# Side-chain changes in a minibinder against a winged helix-turn-helix regulator

The target was a winged helix-turn-helix transcriptional regulator from Actinomycetes.

Target sequence: MIDPESAVPVYKQVARALRERIDDGRLQPGRPLPSELHLQQEFGVARDTVRRAIGHLAELGLVHTVPGRGTFVRAGHHVIDARPGMRVFARKASEAERARFDLSEGAFMLVAEAAGGEVEAWPAESAEVRIPE

Starting binder sequence: SKRERLTKLIAKIIKKGMEFGNKLDKEFNAPITLVFPINIHFDKDTKELVLTVSVLLASAKDIPEEKQKEIYKKSEEFEKELEELVKEN

Predicted structure:
Amino acid sequence: MIDPESAVPVYKQVARALRERIDDGRLQPGRPLPSELHLQQEFGVARDTVRRAIGHLAELGLVHTVPGRGTFVRAGHHVIDARPGMRVFARKASEAERARFDLSEGAFMLVAEAAGGEVEAWPAESAEVRIPE
Amino acid sequence: SKRERLTKLIAKIIKKGMEFGNKLDKEFNAPITLVFPINIHFDKDTKELVLTVSVLLASAKDIPEEKQKEIYKKSEEFEKELEELVKEN
Repeated sequence: MIDPESAVPVYKQVARALRERIDDGRLQPGRPLPSELHLQQEFGVARDTVRRAIGHLAELGLVHTVPGRGTFVRAGHHVIDARPGMRVFARKASEAERARFDLSEGAFMLVAEAAGGEVEAWPAESAEVRIPE
Repeated sequence: SKRERLTKLIAKIIKKGMEFGNKLDKEFNAPITLVFPINIHFDKDTKELVLTVSVLLASAKDIPEEKQKEIYKKSEEFEKELEELVKEN
């Protein structure tokens, strides 16, 4: 809840609320934040306050902004537990994936396809495939 | 342990595949899409995890057909290299 009487600037309170959602998984790595308009409405704050909050999160390395596409939660290290029936491969990341994950041209996605058809893709540079015990 | 060996082998195959794909992109000055599946399955006879690999050329758009044949040949050679790597481990 935003407290205008707090010694903590309002934009930092917004940033803290968003960081909590990143930390507890409500905002998933590699996924976009809600729009600036949605955040303005949710927190009852001005656009500049939302932009300052996002800027603060970007300075902390938690998000990145892609002009025209939005702001995305930065991907961290990811481990794929390999199991029988799973198919694992790497392919070049699409333009959208490079923007979404802040990847260089030529970057790869690591893709895991489970026996049930569930598919997961993650940047290869921050992913590991492990055979669990 | 075998688990650790297979984990390292998968990482090595992925690294070699990415290096090969990037080398092709540079050589032909065009984005070339390679897919190199690592299939993880259970051998019913031995009751062990087995890895198999293949290399597929998914796209060579905007490259002359004659050069596409060269890319396919290089991809087949790379596939054999990966298959030997799997057999050695």

All structures and binding outcomes described here were computed, and none was measured.

## 1. R3L, I38T, I40L and L49F

The first variant changed the binder at R3L, I38T, I40L and L49F. In the starting design, R3 lay against target I131 and E133, and L49 against target P84. On the binder's second strand, I38 formed backbone hydrogen bonding with target V88, and I40 with target G85 and M86.

Predicted affinity fell sharply, and the starting design remained the parent. No reliable bound arrangement emerged, so the loss could not be traced to any one change.

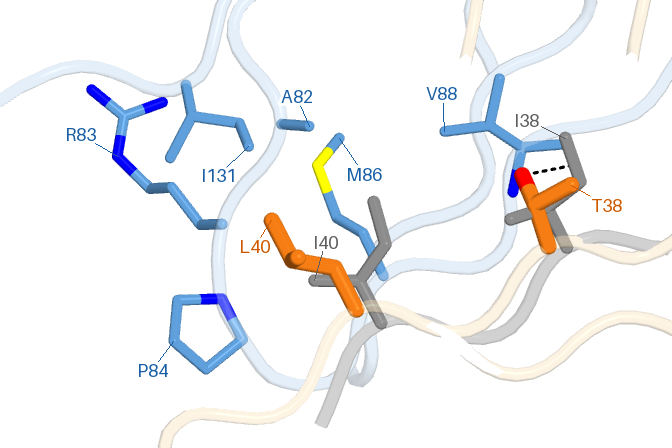
I40L and I38T near target P84, M86 and V88, with old side chains gray, new ones orange and target residues blue. Only one of the repeated predictions is pictured each time, with dashes for its possible hydrogen bonds; some don't hold up in repeat predictions, and the text doesn't count them.

## 2. K69A

K69A shortened a lysine on the binder's second helix that had no lasting contact with the target.

Predicted affinity increased, and this variant became the parent. The alanine made no stable contact either, leaving the gain unexplained by the interface. Alanine favors helices, so an effect on the binder's own fold was one possibility.

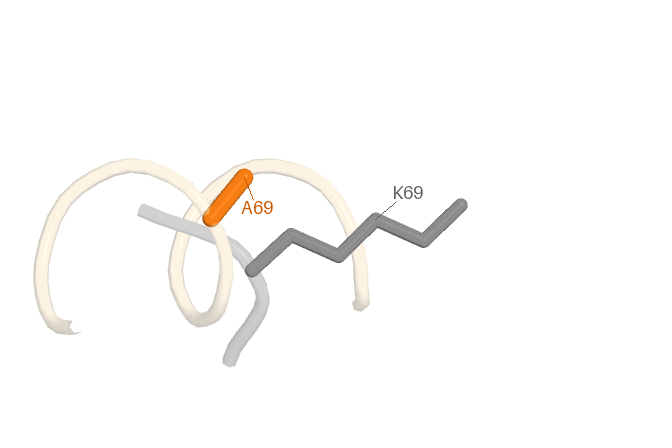
K69A, with no target residue close enough to be drawn.

## 3. I32P, V35L, I40L and L49E

This variant combined I32P, V35L, I40L and L49E. In the parent, loop residue I32 grazed target K92, V35 rested on target F89, I40 paired with the target backbone, and L49 brushed target P84 and I131.

It was expected to be a weaker binder and was set aside. P32 packed against target K92 and L35 still met target F89, but L40 lost its backbone hydrogen bonds and E49 only grazed target I131. Disrupted strand pairing and a charge beside a nonpolar surface were both plausible causes.

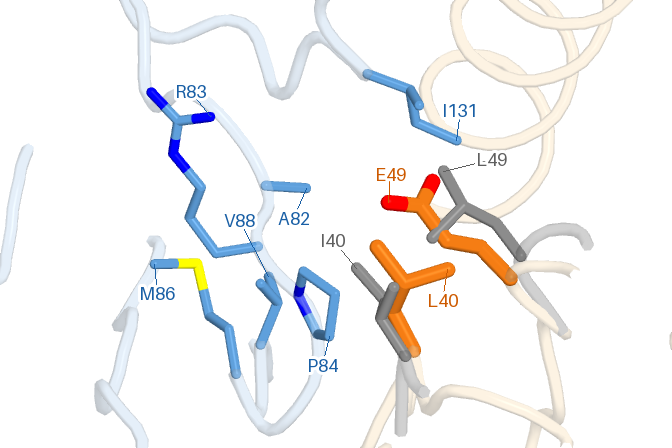
I40L and L49E near target P84, M86 and I131.

## 4. N39M

N39M replaced an asparagine on the binder's second strand that lightly touched target M86 and R87.

Predicted affinity was essentially unchanged, and the parent was retained. The methionine lay against target R87, whose long aliphatic stem suits a nonpolar neighbor. Binder S1, however, lost its hydrogen bond to target E133, which may have offset any benefit.

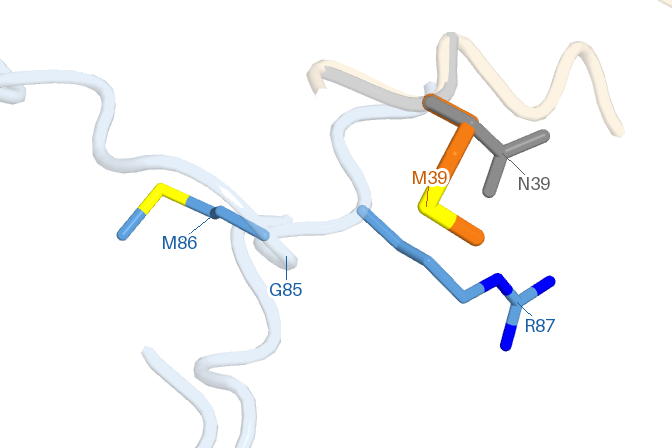
N39M beside target G85, M86 and R87.

## 5. I14R, G21S, D25A and I38L

I14R, G21S and D25A on the first helix were combined with I38L. Previously, I14 had packed against target L110, G21 had skirted target K92 and F108, D25 had formed a salt bridge with target K92, and I38 had both paired and packed with target V88.

The predicted effect was strongly negative, and the variant was discarded without yielding a dependable complex. Placing arginine at a hydrophobic contact and removing the salt bridge could each have contributed.

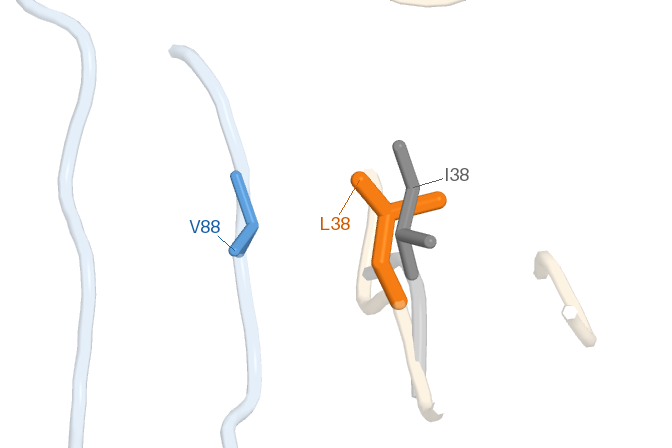
I38L beside target V88, with the variant overlaid on the parent's pose.

## 6. S1K and T7D

S1K and T7D altered the binder's N-terminal end. S1 had been hydrogen bonded to target E133, while T7 touched target R130 and hydrogen bonded to the backbone of target I131.

Predicted affinity decreased greatly, so the parent stayed. Yet K1 formed a salt bridge with target E133, D7 kept the threonine's contacts, and binder I40 gained packing on target A82. These contacts did not account for the loss, although partly burying an aspartate may have been costly.

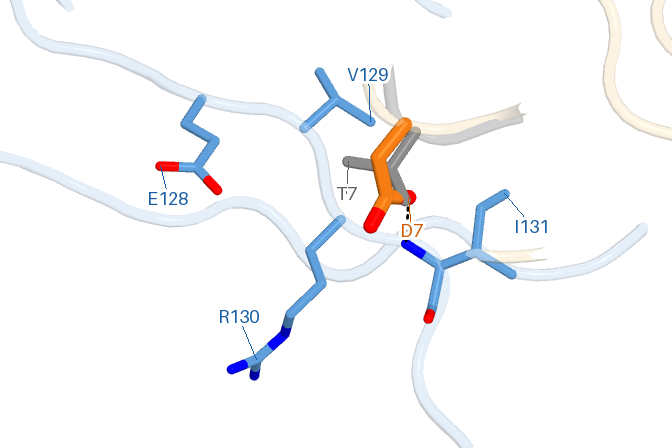
T7D near target V129, R130 and I131.

## 7. I38F

I38F put an aromatic ring in place of the isoleucine that packed against target V88 and paired with its backbone.

The variant was expected to be a weaker binder and was not kept. F38 preserved both interactions, and binder N22 and F36 gained hydrogen bonds to the backbone of target G106 and A90, respectively. However, binder M18 left target A124, and I40 lost its bond to target G85. The larger ring probably shifted the fit between the chains.

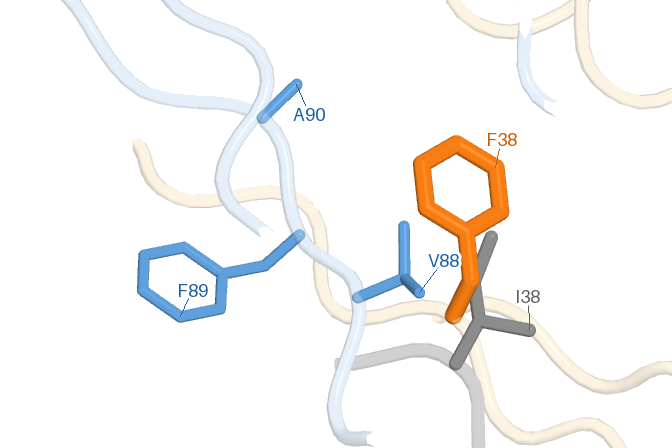
I38F beside target V88, F89 and A90.

## 8. H41F

H41F replaced a histidine on the second strand that only brushed target P84 and G85.

Predicted affinity fell, and the change was dropped. The phenylalanine found no steady partner on the target, although binder I40 gained contact with target A82. The ring may simply have added exposed hydrophobic surface.

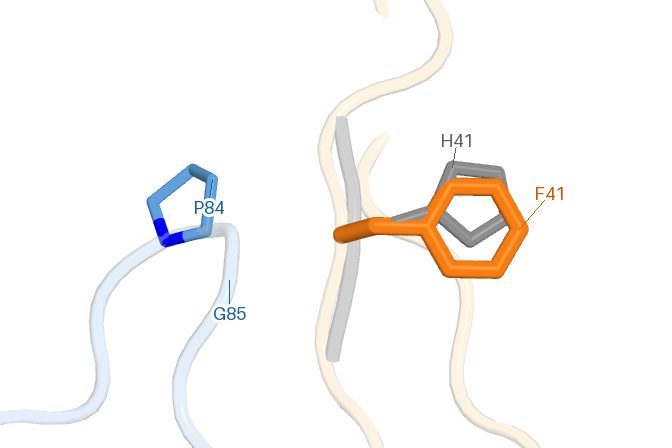
H41F near target P84 and G85.

## 9. L6I, I14Y, D25T and I40L

This variant carried L6I, I14Y, D25T and I40L. In the parent, L6 and I14 lay against target I131 and L110, respectively, D25 bridged to target K92, and I40 paired with target G85 and M86.

It was expected to be a much weaker binder and was rejected. No trustworthy bound structure was obtained. Like variant 5, it enlarged residue 14 and removed the charge at 25, but neither change was tested alone.

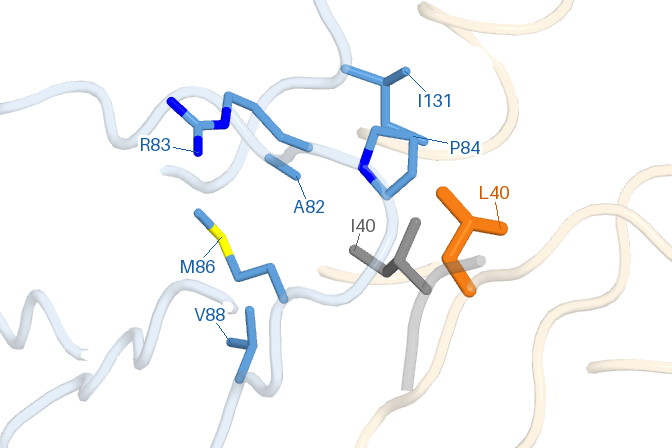
I40L near target P84, M86 and V88, with the variant overlaid on the parent's pose.

## 10. N39M and F42Y

N39M was tried again, now with F42Y. On the second strand, N39 had made only glancing contact with target M86 and R87, and F42 with target P84.

Predicted affinity rose, and both changes passed into the new parent. M39 packed against target G85 and R87, and Y42 against target P84, in keeping with the tendency of aromatic rings to stack on proline. Binder M18 exchanged target A124 for A90, while binder N22 reached target F108 and I40 reached target R83. Since N39M alone had been neutral, the gain probably came from the tyrosine or from the pair together.

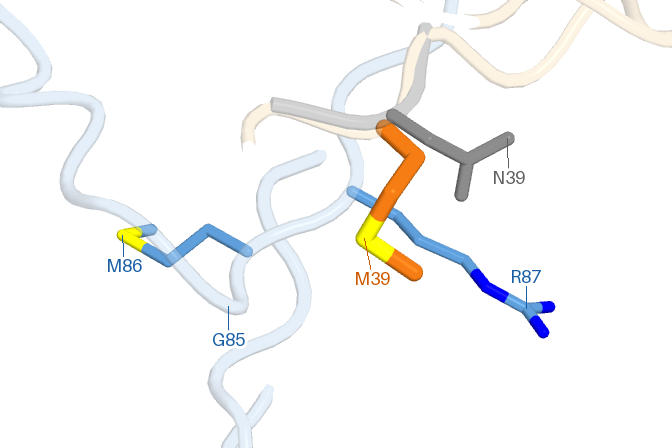
N39M beside target G85, M86 and R87.

## 11. S1T, R3E, M18I and I40V

The changes here were S1T, R3E, M18I and I40V. S1 had grazed target E133, and R3 had lain on target I131 and E133 while hydrogen bonding to the backbone of target P132. M18 had spanned target A90 and F108, and I40 had covered target A82, R83 and P84.

Predicted affinity dropped steeply, and the parent was kept. E3 lost the hydrogen bond and placed an acid beside target E133, while T1 made no lasting contact. I18 touched only target F108, and V40 kept its backbone pairing but packed only on target R83. Reduced packing and charge repulsion may have acted together.

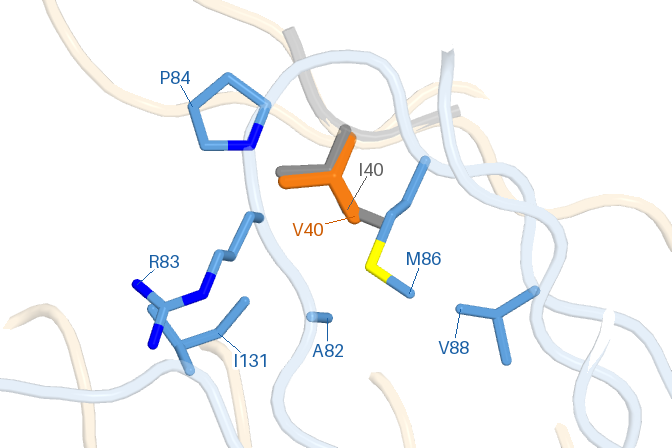
I40V near target A82, R83, P84 and M86.

## 12. I14V, M18K, V35T and M39E

I14V, M18K, V35T and M39E all affected nonpolar binder residues. I14 had contacted target L110, M18 target A90 and F108, V35 target F89, and M39 target G85 and R87.

The predicted effect was strongly negative, and none was carried forward. The binder could not be placed with confidence. Each change shrank a side chain or made it more polar, which probably eroded the hydrophobic interface.

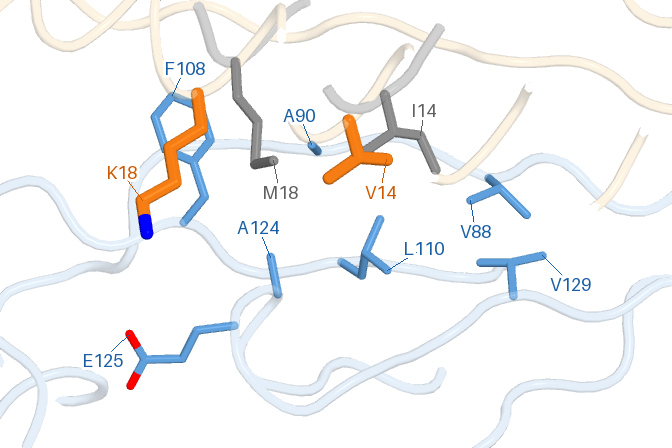
M18K and I14V near target A90, F108 and L110.

## 13. M18W, P37M, I40M and Y42S

This variant combined M18W, P37M, I40M and Y42S. In the parent, M18 sat against target A90 and F108, and P37 skimmed target R87 to F89. I40 packed along target A82 to P84 and paired with G85 and M86, while Y42 rested on target P84.

Predicted affinity decreased sharply, and the parent stood. With no credible complex to inspect, crowding by tryptophan and loss of the tyrosine ring remained only possible explanations.

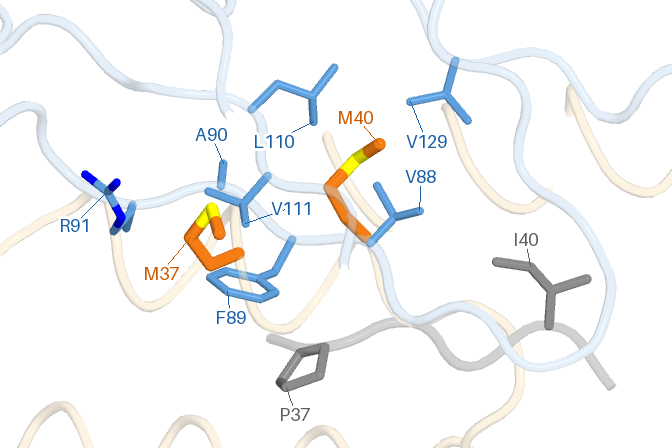
I40M and P37M, overlaid on the parent's pose, with target V88, F89, A90 and L110.

## 14. R3P, G21S, I63L and V86I

R3P and G21S on the first helix were combined with I63L in a loop and V86I on the second helix. Only R3 had engaged the target consistently, touching I131 and E133 and hydrogen bonding to the backbone of P132.

The variant was expected to be a stronger binder and became the parent. P3 kept the packing without the hydrogen bond, S21 met target F108, and binder L63 and I86 made no steady contact. Binder I38 and L49 gained packing on target V88 and I131, respectively, while I40 left target R83. Proline can suit a helix's first turn, and serine may have filled a small gap, but no change was isolated. G21S had also appeared in variant 5, so it did not guarantee a gain.

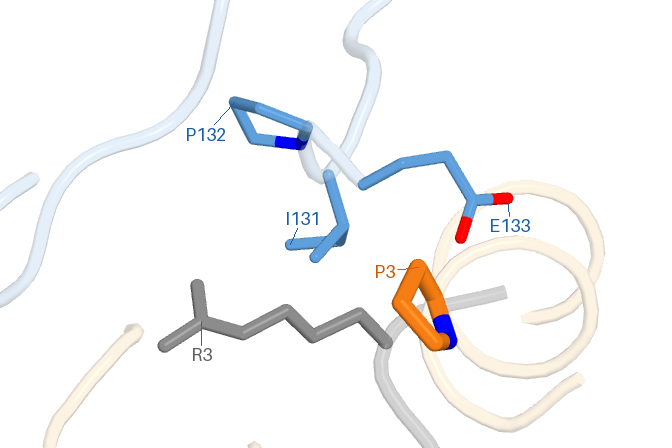
R3P beside target I131, P132 and E133.

## 15. M18K and E83K

M18K was paired with E83K. Binder M18 had packed against target A90 and F108, whereas binder E83, on the second helix, had no stable target contact.

Predicted affinity fell substantially, and the variant was abandoned. K18 touched target F108 but no longer A90, and K83 stayed off the interface. Binder T7 and F36 gained contacts, but I14, N22 and I38 lost packing on target F89, F108 and V88, respectively. A charge in this nonpolar patch was the likelier cause.

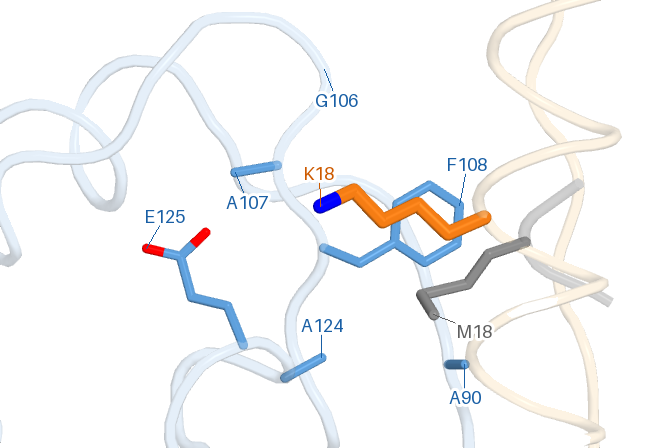
M18K near target A90, F108 and A124.

## 16. M18K and K47P

M18K was next combined with K47P. M18 again started against target A90 and F108, while K47, on the third strand, had no steady partner on the target.

The predicted effect was strongly negative, leaving the parent in place. Again K18 retained only target F108, and binder I14 and N22 lost the same contacts. P47 did not engage the target, but proline may have disturbed its strand. The recurring pattern with a different second change pointed toward M18K.

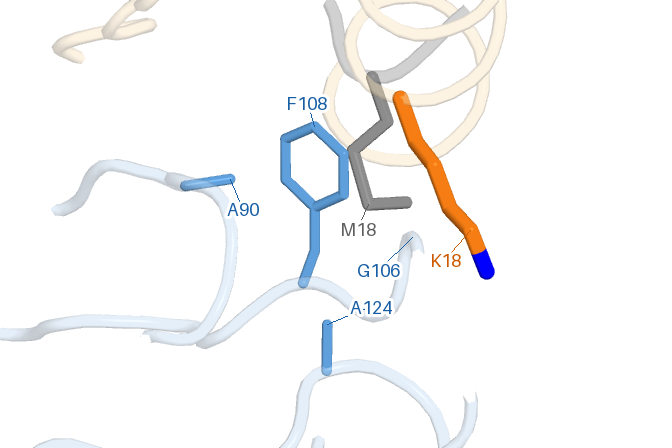
M18K near target A90, G106 and F108.

## 17. P37E and H41T

P37E and H41T altered a loop proline that lay against target R87 and a strand histidine that grazed target G85.

Predicted affinity stayed about level, and the parent was retained. E37 kept the packing and added a salt bridge with target R87, while T41 still only grazed target G85. Binder V35 and I38 lost packing on target F89 and V88, respectively, perhaps cancelling the benefit of the ion pair.

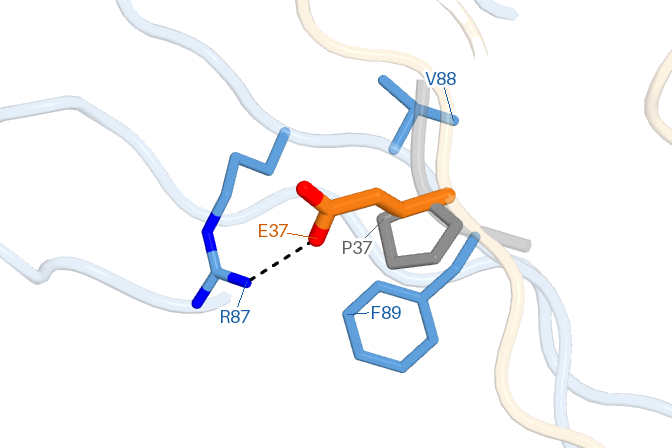
P37E beside target R87, V88 and F89.

## 18. K80E

K80E reversed a charge on the binder's second helix, at a position without lasting target contact.

The predicted effect was neutral, and the change was not adopted. The glutamate also stayed clear of the target, consistent with a position that mattered little to the interface.

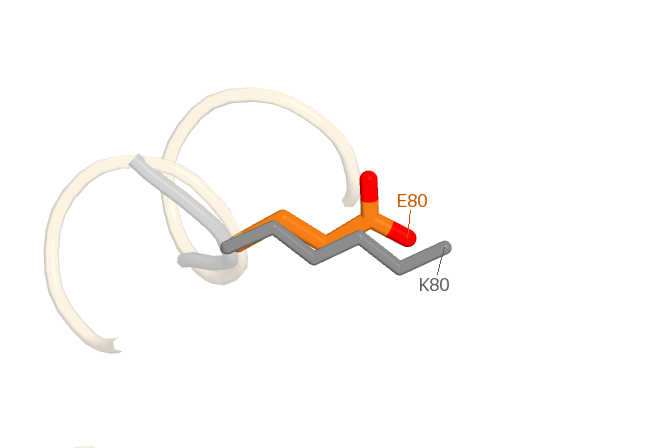
K80E, with no target residue close enough to be drawn.

## The resulting design

Variant 14 was the best design overall, carrying R3P, G21S, N39M, F42Y, I63L, K69A and V86I. It was expected to be a much stronger binder than the starting design, and its interface was modelled with confidence.

Final binder sequence: SKPERLTKLIAKIIKKGMEFSNKLDKEFNAPITLVFPIMIHYDKDTKELVLTVSVLLASAKDLPEEKQAEIYKKSEEFEKELEELIKEN

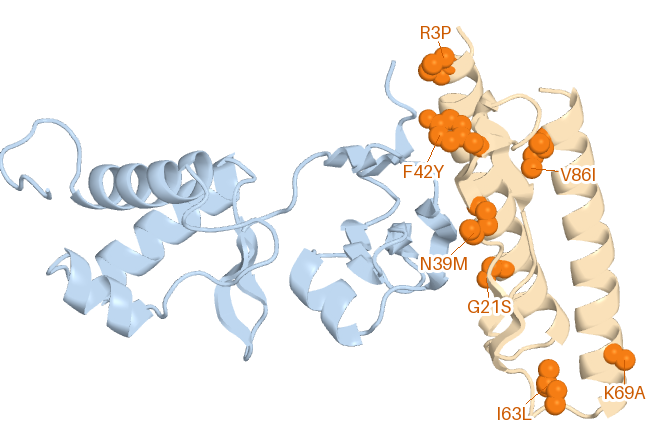
The final complex, with the target pale blue, the binder pale orange and side chains differing from the start shown as orange spheres.

## What the predictions favored

The predictions favored a binder strand paired with the backbone of target G85, M86 and V88, with isoleucine at binder positions 38 and 40. Phenylalanine at 38 lowered predicted affinity, as did every variant altering 40, although that position was never changed alone. Methionine at 39 and tyrosine at 42 were favored together, covering target R87 and P84.

Alongside the strand, the best design presented nonpolar side chains of moderate size. Binder P3, L6, I10 and L49 gathered around target I131, I14 met target F89 and L110, V35 met target F89, and M18 lay on target A90 and F108. A small serine at 21 also fitted against target F108. Polar anchors included binder T7, bonded to the backbone of target I131, and binder D25, paired with target K92.

The predictions argued against charge at the nonpolar contacts, most consistently lysine at binder position 18, and against phenylalanine at 41. Variants that enlarged residue 14 while removing the acid at 25 also fared poorly. New salt bridges to target R87 or E133 came with no net predicted gain, so preserving strand pairing and close hydrophobic packing appeared to matter more than adding ion pairs.